The target is 6,7-dimethyl-8-ribityllumazine synthase from Agaricomycotina.

Target sequence: MSDPTIKGLPPPPKSYDGSGLRIAIVHARWNDAVIKALLDGTVRKLKEQGVKEENIVVKSVPGSYELPFACKQLIEGGKTQSANAAPSMLASTTNLLSLIDSSAGSADRPATPAQSASKPSGSAPTASTAPFDAIIAIGCLIKGSTMHFEYICDAVTHGLMRVQLDTGTPVVFGVLTALTDEQALQRAGIGKGESKGHNHGEDWALAAVELSAQTAEWSKGVL

Starting minibinder: GNYSYEVLQDTDKYKVLKQKDNDDPTAGYKYIFYDKEDGEEYDAYTYKDFKYSDDSIDLLVKYLI

Backbone model:
């Protein structure tokens, strides 16, 4: 057994802290058995790196061909969401009414209603609305009898790279391009005994955290 | 923990179970594939409340059993 592609990505040279990150995962729906296992491995590893469950956004698309467009739209949607969450300008009748009440207040009241930033009772933490620090695109293409496989693989690979370079947001290439179901299942960590490979989604999670941490520093000029 | 199980398939040769961790509502399902001939057990997981389709279960049985 000497297929080196089963090894996946090398581990990062050091541990990175994911606790401040917001990550999106977009996955295709074809090859469901493989995709769901890859998604599980990716999310488990993200959480092991400290990424909070509420800060992992998961979306699906019909097939791998849709992944580059979806990544682009999620990146832009995250920026829009972040802009909409900016202080004091969130459109709300309640907020406007509170401002009106304070301006109608007598005398020197700096009548900003105290917003009790009450943490929800129990363990229902609030999801981040910051822009995404990385996107993980998950797909599984298994070769068929026509050239469809090769054309889709090529389009997705180049499309995901272009989204990353054009937007400046890390886009992790989580797309398996397999010749057989067995190859794809093995790379999703599904197999019998010694044929069970590790789940490549774990590698993609580690890469997302590492790239997010590094590019945040590089963008500040910290090298 | 506190687990719930659903029997998805139960044949002379194998059994497939879906396990839910009731103590962690964010945990995904654990699908357990039990080979009745040799007693071996195999697992596959999903994220949150995602479920394997019937076709995916059949593929996994074919591959694992």
């Amino acid at each position: 057994m000497s297929d080196p592609t089963i090894k996946g990505l090398p581990p990062p040279p050091k541990s990175y802290d994911g606790s401040g990150l917001r990550i999106a995962i977009v996955h295709a729906r074809w090859n469901d058995a493989v995709i769901k296992a890859l998604l599980d491995g990716t999310v488990r590893k993200l959480k092991e790196q400290g990424v909070k469950e509420e800060n992992i956004v998961v979306k699906s698309v019909p097939g791998s061909y849709e992944l580059p467009f979806a990544c682009k739209q999620l990146i832009e949607g995250g920026k829009t969401q972040s802009a909409n969450a900016a202080p004091s300008m969130l459109a709300s009748t309640t907020n406007l009414l509170s401002l009106i009440d304070s301006s109608a207040g007598s005398a020197d009241r700096p009548a900003t209603p105290a917003q009790s930033a009450s943490k929800p009772s129990g363990s229902a933490p609030t999801a981040s609305t910051a822009p995404f620090d990385a996107i993980i695109a998950i797909g599984c293409l298994i070769k068929g009898s026509t050239m469809h496989f090769e054309y889709i693989c090529d389009a997705v690979t180049h499309g995901l790279m272009r989204v990353q370079l054009d937007t400046g947001t890390p886009v992790v290439f989580g797309v398996l391009t397999a010749l057989t179901d067995e190859q794809a299942l093995q790379r999703a960590g599904i197999g019998k005994g010694e044929s069970k490979g590790h789940n490549h989604g774990e590698d993609w999670a580690l890469a997302a955290v590492e790239l997010s941490a590094q590019t945040a520093e590089w963008s500040k000029g910290v090298l | 923990g506190n687990y719930s199980y659903e029997v998805l398939q139960d044949t002379d040769k194998y059994k497939v179970l879906k396990q839910k961790d009731n103590d962690d509502p964010t945990a995904g399902y654990k699908y357990i594939f039990y080979d009745k001939e040799d007693g071996e057990e195999y697992d596959a997981y999903t994220y949150k409340d995602f479920k394997y389709s019937d076709d995916s279960i059949d593929l996994l049985v074919k591959y694992l059993i």

All structures and outcomes below are computed predictions, and none has been measured in the lab.

## Variant 1: position 45

The binder's Tyr45 sits on a strand and rests against the target's Asp40. What happens on mutating tyrosine 45 to histidine?

Prediction: The modelled interface improves, and His45 is carried forward. It only grazes the target's Lys36, Ala37, Asp40 and Arg44. A smaller polar ring may suit this charged patch, though such light contacts leave the reason uncertain.

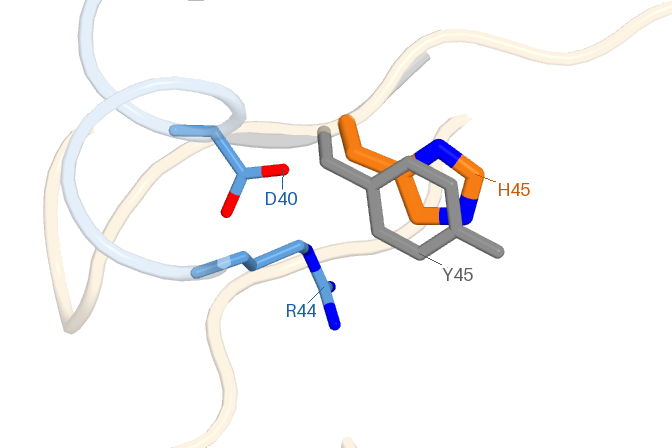
Tyrosine 45 (old side chain, gray) to histidine (new, orange), with the target's Asp40 and Arg44 in blue. Each close-up shows one of several predicted models, with close polar atoms joined by dashes; some don't hold up in repeat predictions, and the text doesn't count them.

## Variant 2: three tyrosines

The binder's Tyr42 touches the target's Lys192. In the following loop, Tyr47 lies against the target's Leu39, Asp40 and Val43 and hydrogen-bonds to Glu53, while Tyr52 covers the target's Ala33 and Lys36. What if we mutate tyrosine 42 to phenylalanine, tyrosine 47 to asparagine and tyrosine 52 to leucine?

Prediction: The variant is expected to be a far weaker binder, with no reliable placement on the target. Losing both loop rings is a plausible cause, but no single mutation can be blamed.

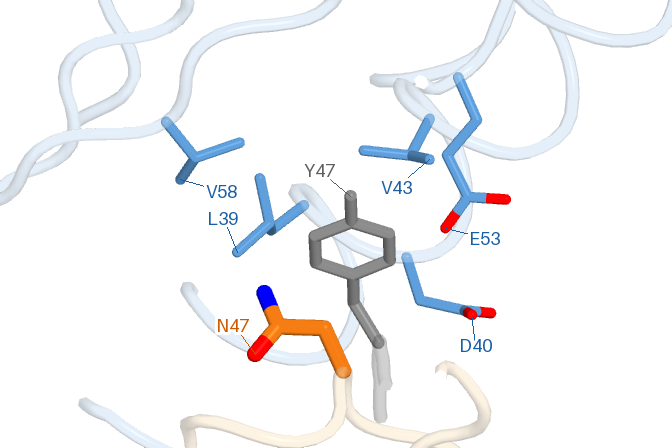
Tyrosine 47 to asparagine, with the target's Leu39, Asp40, Val43, Glu53 and Val58.

## Variant 3: position 53

The backbone of the binder's loop residue Ser53 hydrogen-bonds to the target's Asp32. How does serine 53 to tyrosine fare?

Prediction: It is predicted to destabilize the complex severely, leaving no trustworthy bound structure. The loop may lack room for a large ring.

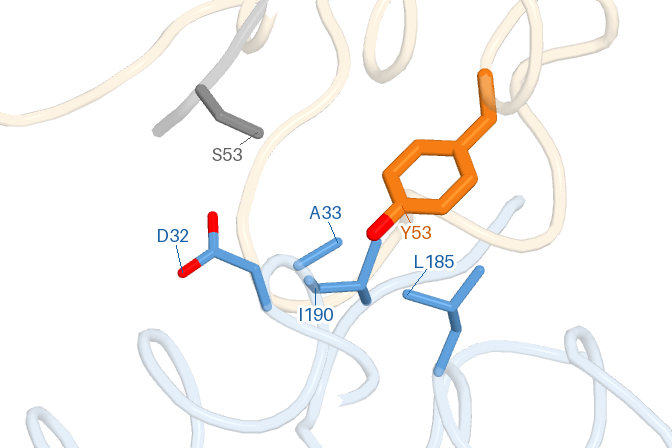
Serine 53 to tyrosine, overlaid on the earlier pose, with the target's Asp32, Ala33, Leu185 and Ile190.

## Variant 4: loop and helix

The binder's loop residue Phe50 touches the target's Lys36 and Leu39. On the binder's helix, Leu60 meets the target's Ala33 and Ile190, and Tyr63 meets its Glu182, Leu185, Ile190 and Gly191. What comes of phenylalanine 50 to methionine, leucine 60 to phenylalanine and tyrosine 63 to valine?

Prediction: Together they are predicted to improve binding, and all three stay. Met50 keeps the old partners, Phe60 adds the target's Leu185, and Val63 retains only Leu185. The binder's Leu59 also reaches that leucine, and Tyr52 gains a hydrogen bond to the target's Ala37 backbone. Shifting bulk along the helix may fit this hydrophobic patch better.

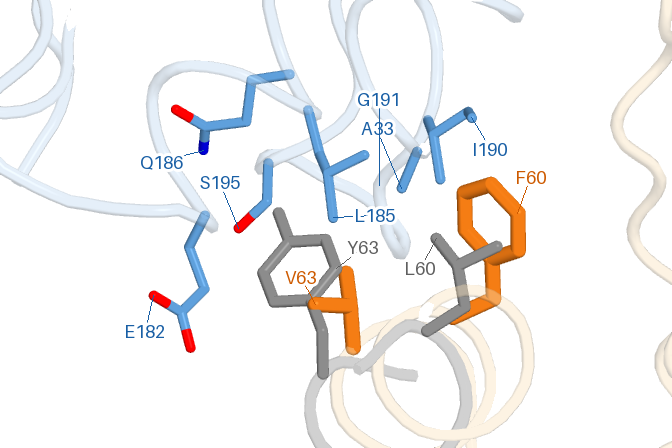
Tyrosine 63 to valine and leucine 60 to phenylalanine, with target residues including Ala33, Glu182, Leu185 and Ile190.

## Variant 5: positions 18, 26 and 58

The binder's Lys18, on a strand, and Asp58, on the helix, have no lasting target contact, while its loop residue Thr26 touches the target's Glu53. What about lysine 18 to glutamate, threonine 26 to serine and aspartate 58 to lysine?

Prediction: The modelled interface deteriorates sharply, and the binder's position becomes uncertain. The former contacts do little to explain this.

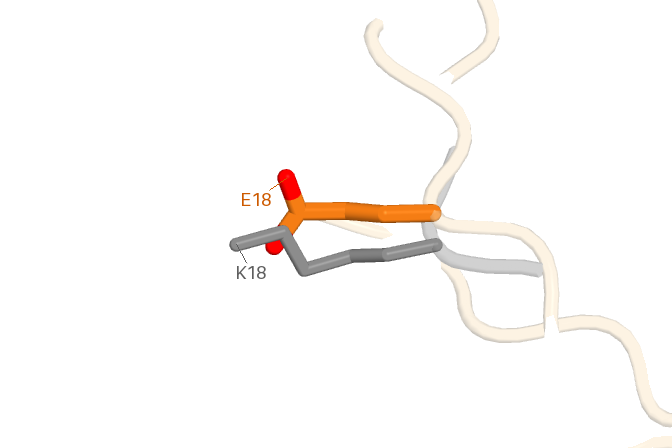
Lysine 18 to glutamate, overlaid on the earlier pose, with no target residue close enough to draw.

## Variant 6: positions 25 and 27

The binder's loop residues Pro25 and Ala27 make no consistent contact with the target. Do proline 25 to aspartate and alanine 27 to isoleucine matter?

Prediction: Expected binding is about the same, so neither is kept. Neither new side chain engages the target, and the contacts gained and lost elsewhere appear to balance out.

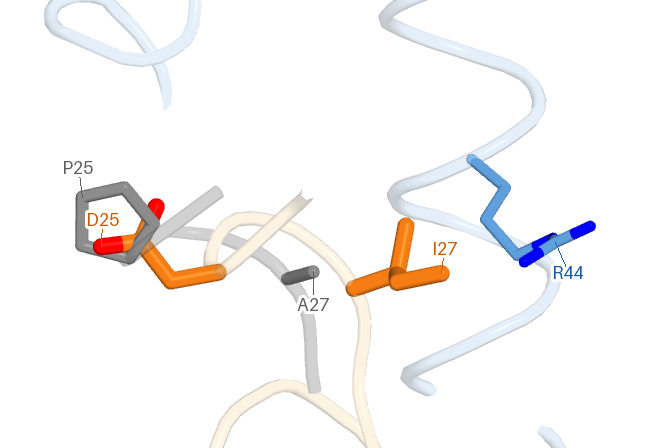
Alanine 27 to isoleucine and proline 25 to aspartate, with the target's Arg44.

## Variant 7: position 44

The binder's strand residue Ala44 just brushes the target's Ile190. What does alanine 44 to leucine do?

Prediction: The modelled complex is essentially as stable as before, and alanine stays. Leucine does settle against Ile190, but the binder's Ser56 loses a hydrogen bond to the target's Ala33 backbone, perhaps cancelling the benefit.

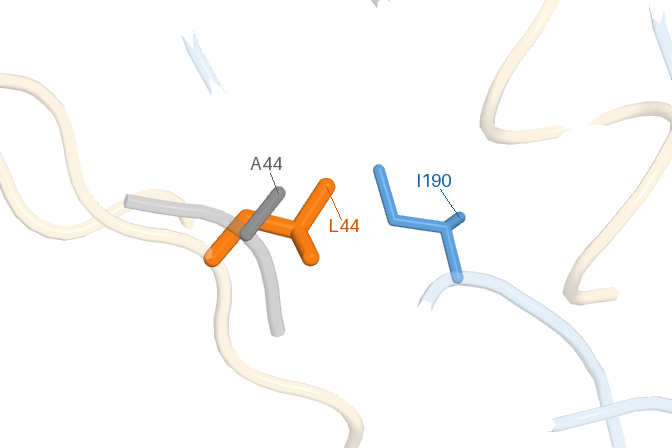
Alanine 44 to leucine, with the target's Ile190.

## Variant 8: position 18

The binder's Lys18 has no regular partner on the target. How does lysine 18 to glutamate behave alone?

Prediction: It is predicted to impair binding greatly, with no dependable docking. This mutation could therefore account for variant 5. Contacts offer no explanation, but the charge reversal might disturb the binder's own fold.

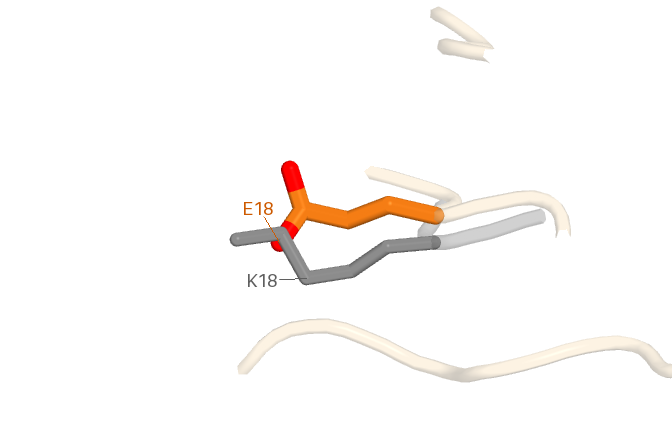
Lysine 18 to glutamate alone, overlaid on the earlier pose, with no target residue near enough to show.

## Variant 9: position 52

The binder's Tyr52 lies across the target's Ala33 and Lys36 and hydrogen-bonds to the Ala37 backbone. What follows from tyrosine 52 to glutamine?

Prediction: A much weaker binder is expected, with no convincing bound arrangement. Glutamine can form hydrogen bonds, but probably cannot replace the ring's broad contact with the target helix.

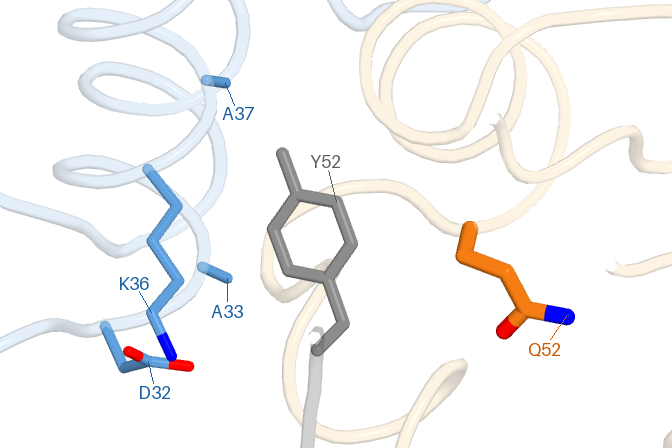
Tyrosine 52 to glutamine, overlaid on the earlier pose, with the target's Asp32, Ala33, Lys36 and Ala37.

## Variant 10: position 43

The binder's strand residue Asp43 has no stable target contact. Does aspartate 43 to glutamate make a difference?

Prediction: The mutation is predicted to stabilize the complex and joins the best design so far. Glutamate keeps the charge and reaches farther, yet only skims the target's Ile190, which hardly explains the gain.

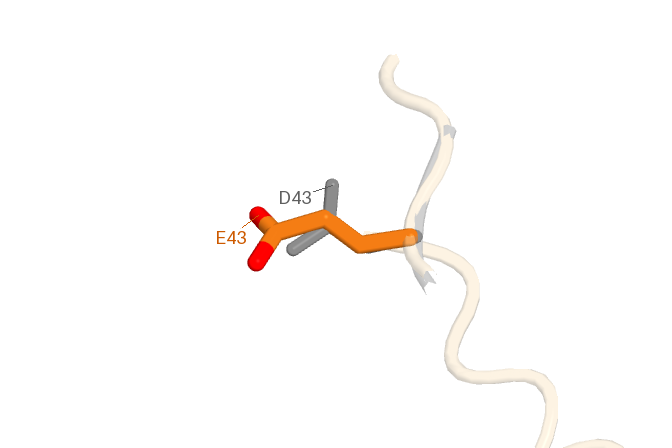
Aspartate 43 to glutamate, with no target residue close enough to draw.

## Variant 11: positions 45, 47 and 52

The binder's His45 now touches the target's Asp40 and hydrogen-bonds to its Arg44. Tyr47 covers the target's Leu39, Val43 and Val58 and bonds to Glu53, while Tyr52 still meets the target's Ala33, Lys36 and Ala37. What if we combine histidine 45 to asparagine, tyrosine 47 to isoleucine and tyrosine 52 to glutamine?

Prediction: The modelled interface deteriorates drastically, and no clear binding mode remains. Gln52 did this alone in variant 9, so we learn little about the other two mutations.

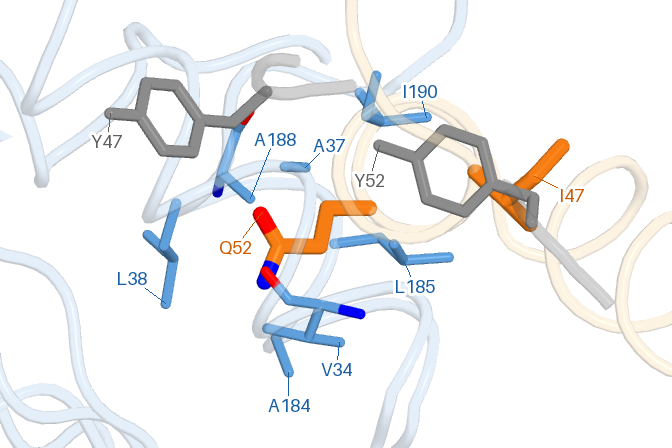
Tyrosine 47 to isoleucine and tyrosine 52 to glutamine, overlaid on the earlier pose, with target residues including Val34, Ala37, Leu185 and Ile190.

## Variant 12: position 47

The binder's Tyr47 pairs hydrophobic contact at the target's Leu39, Val43 and Val58 with a hydrogen bond to Glu53. What is the effect of tyrosine 47 to aspartate?

Prediction: It is predicted to destabilize the complex heavily, and the binder cannot be placed reliably. A short, charged side chain probably cannot cover that greasy patch and may repel the target's Glu53.

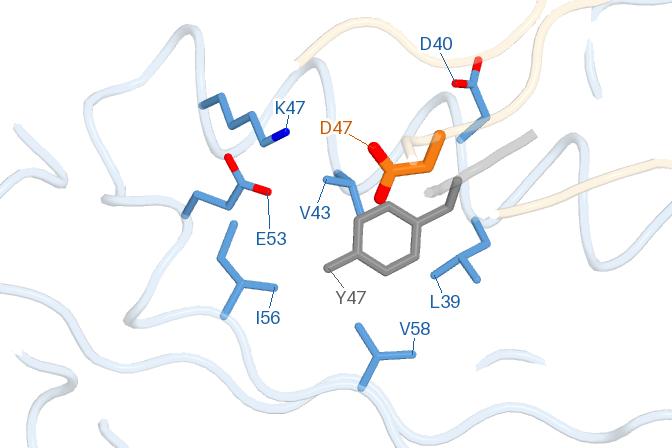
Tyrosine 47 to aspartate, with target residues including Leu39, Val43, Glu53 and Val58.

## Variant 13: position 56

On the binder's helix, Ser56 sits against the target's Ala33. How does the complex respond to serine 56 to phenylalanine?

Prediction: The variant is expected to be a far weaker binder. The ring touches the target's Asp32 and Ala33, and new contacts form elsewhere, including a salt bridge from the binder's Glu40 to the target's Lys196. However, the binder's Tyr47 and Leu59 lose their links to the target's Glu53 and Asp181, respectively. The added bulk may shift the whole binder.

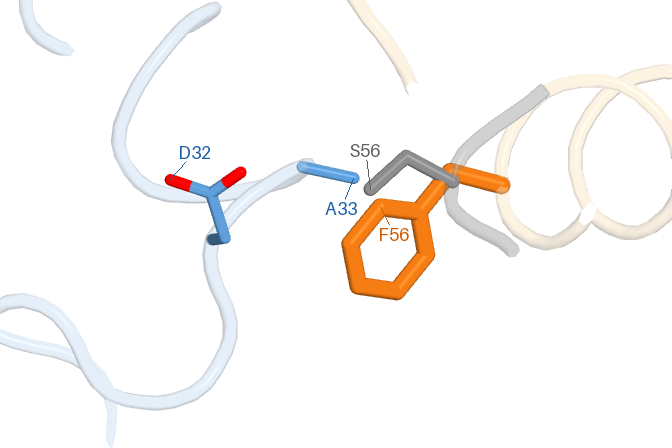
Serine 56 to phenylalanine, with the target's Asp32 and Ala33.

## Variant 14: position 60

The binder's Phe60 nestles among the target's Ala33, Leu185 and Ile190. What happens if we revert phenylalanine 60 to leucine?

Prediction: The reversal is predicted to impair binding. Leucine reaches the same residues, but the binder's Tyr52 loses its hydrogen bond to the target's Ala37 backbone. The larger ring probably fills the space better and may have contributed to variant 4's gain.

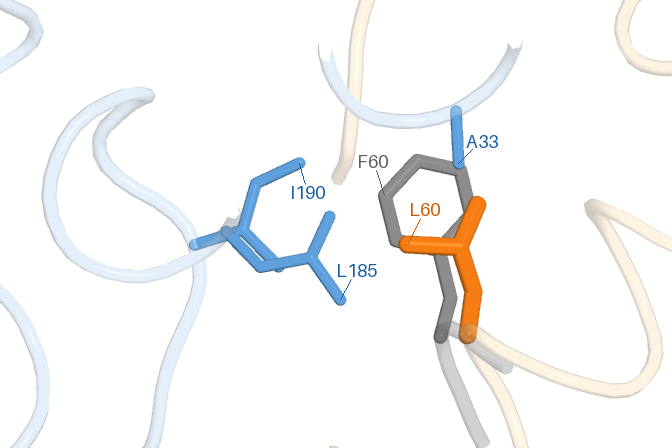
Phenylalanine 60 to leucine, with the target's Ala33, Leu185 and Ile190.

## Variant 15: positions 45, 53 and 60

The binder's His45 contacts the target's Asp40 and Arg44, Ser53 grazes the target's Asp32, and Phe60 meets its Ala33, Leu185 and Ile190. What about histidine 45 to tyrosine, serine 53 to aspartate and phenylalanine 60 to leucine?

Prediction: The modelled interface deteriorates. Tyr45 lacks the hydrogen bond to the target's Arg44, Asp53 puts a like charge beside the target's Asp32, and the binder's Tyr52 again loses its hydrogen bond. Leu60 was unfavorable alone, so the cost of the others is unclear.

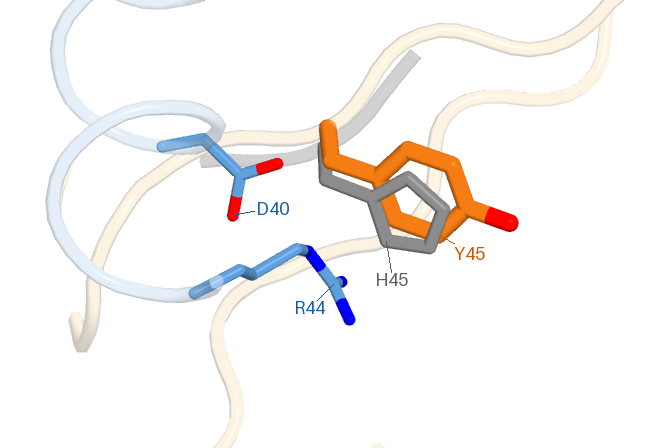
Histidine 45 to tyrosine, with the target's Asp40 and Arg44.

## Variant 16: positions 42 and 62

The binder's strand residue Tyr42 leans on the target's Lys192, and its helix residue Lys62 forms a salt bridge with the target's Glu182. How do tyrosine 42 to phenylalanine and lysine 62 to arginine fare?

Prediction: The pair is predicted to improve binding, and both are kept. Phe42 touches the target's Ile190 as well as Lys192, while Arg62 gives up the salt bridge and only brushes the target's Asp181. The binder's Asp35 and Asp38 gain contacts with Lys192, and Ala44 with Ile190. A closer fit to this target loop may explain the gain, though neither mutation is isolated.

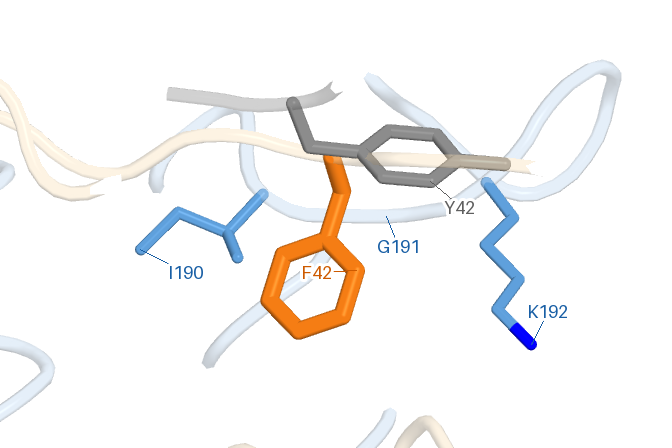
Tyrosine 42 to phenylalanine, with the target's Ile190, Gly191 and Lys192.

## Variant 17: position 62

The binder's Arg62 makes only glancing contact with the target's Asp181. What does arginine 62 to isoleucine do?

Prediction: Expected binding is much weaker, and no credible bound structure emerges. So light a contact cannot readily explain this. Lysine and arginine may both help by holding positive charge near the target's Asp181 and Glu182.

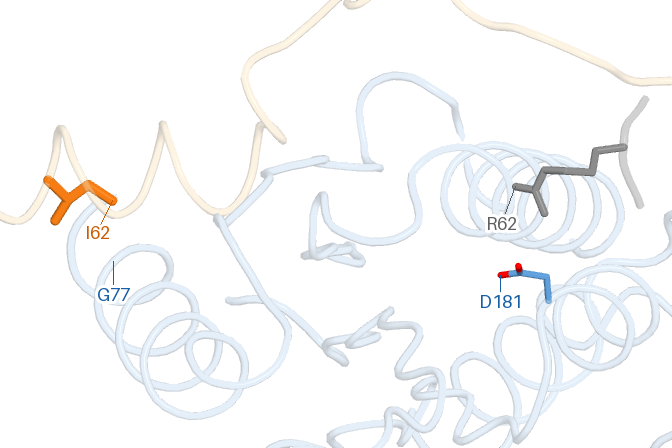
Arginine 62 to isoleucine, overlaid on the earlier pose, with the target's Gly77 and Asp181.

## Variant 18: position 35

The binder's strand residue Asp35 forms a salt bridge with the target's Lys192. What is the result of aspartate 35 to asparagine?

Prediction: It is predicted to destabilize the complex. Asparagine is similar in shape but neutral, and it scarcely reaches the lysine, suggesting that the charge matters.

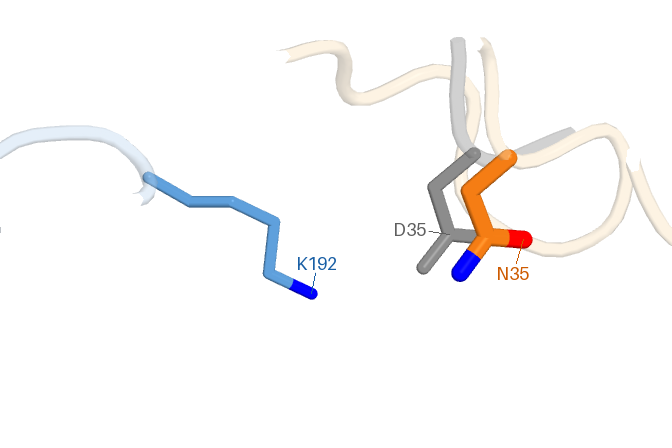
Aspartate 35 to asparagine, with the target's Lys192.

## What the predictions favor

The best design is variant 16, which carries Phe42, Glu43, His45, Met50, Phe60, Arg62 and Val63. Its interface is modelled with confidence, and it is expected to be a far stronger binder than the starting design.

Final sequence: GNYSYEVLQDTDKYKVLKQKDNDDPTAGYKYIFYDKEDGEEFEAHTYKDMKYSDDSIDLFVRVLI

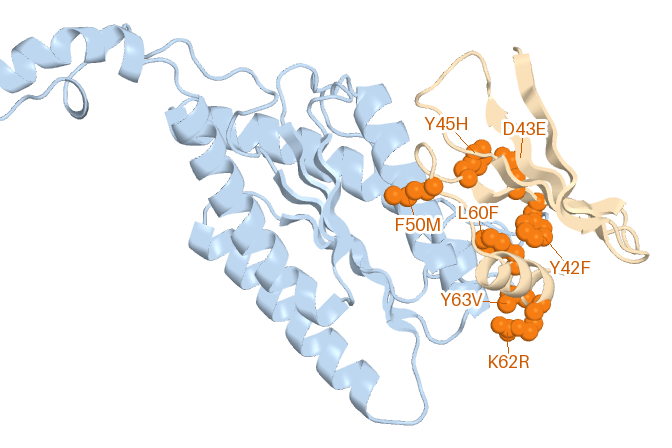
The final complex, with the target pale blue, the binder pale orange and side chains that differ from the start as orange spheres.

Along the target helix from Ala33 to Arg44, the predictions favor tyrosines at binder positions 47 and 52, each combining broad packing with a hydrogen bond. Histidine is preferred to tyrosine at 45, beside the target's Asp40 and Arg44.

The target's Leu185 and Ile190 appear to want hydrophobic cover, led by the binder's Phe60 and supported by Phe42, Val63 and Leu64. Around the edges, the models pair opposite charges: the binder's Asp35 and Asp38 with the target's Lys192, and the binder's Lys48 with the target's Glu53. They also favor a positive residue at binder position 62 and glutamate at 43, for less certain reasons.

In the binder, the predictions argue against large rings at 53 and 56, smaller polar replacements for the tyrosines at 47 and 52, removing the charge at 35 or 62, and reversing it at 18, even though that residue has no steady contact with the target.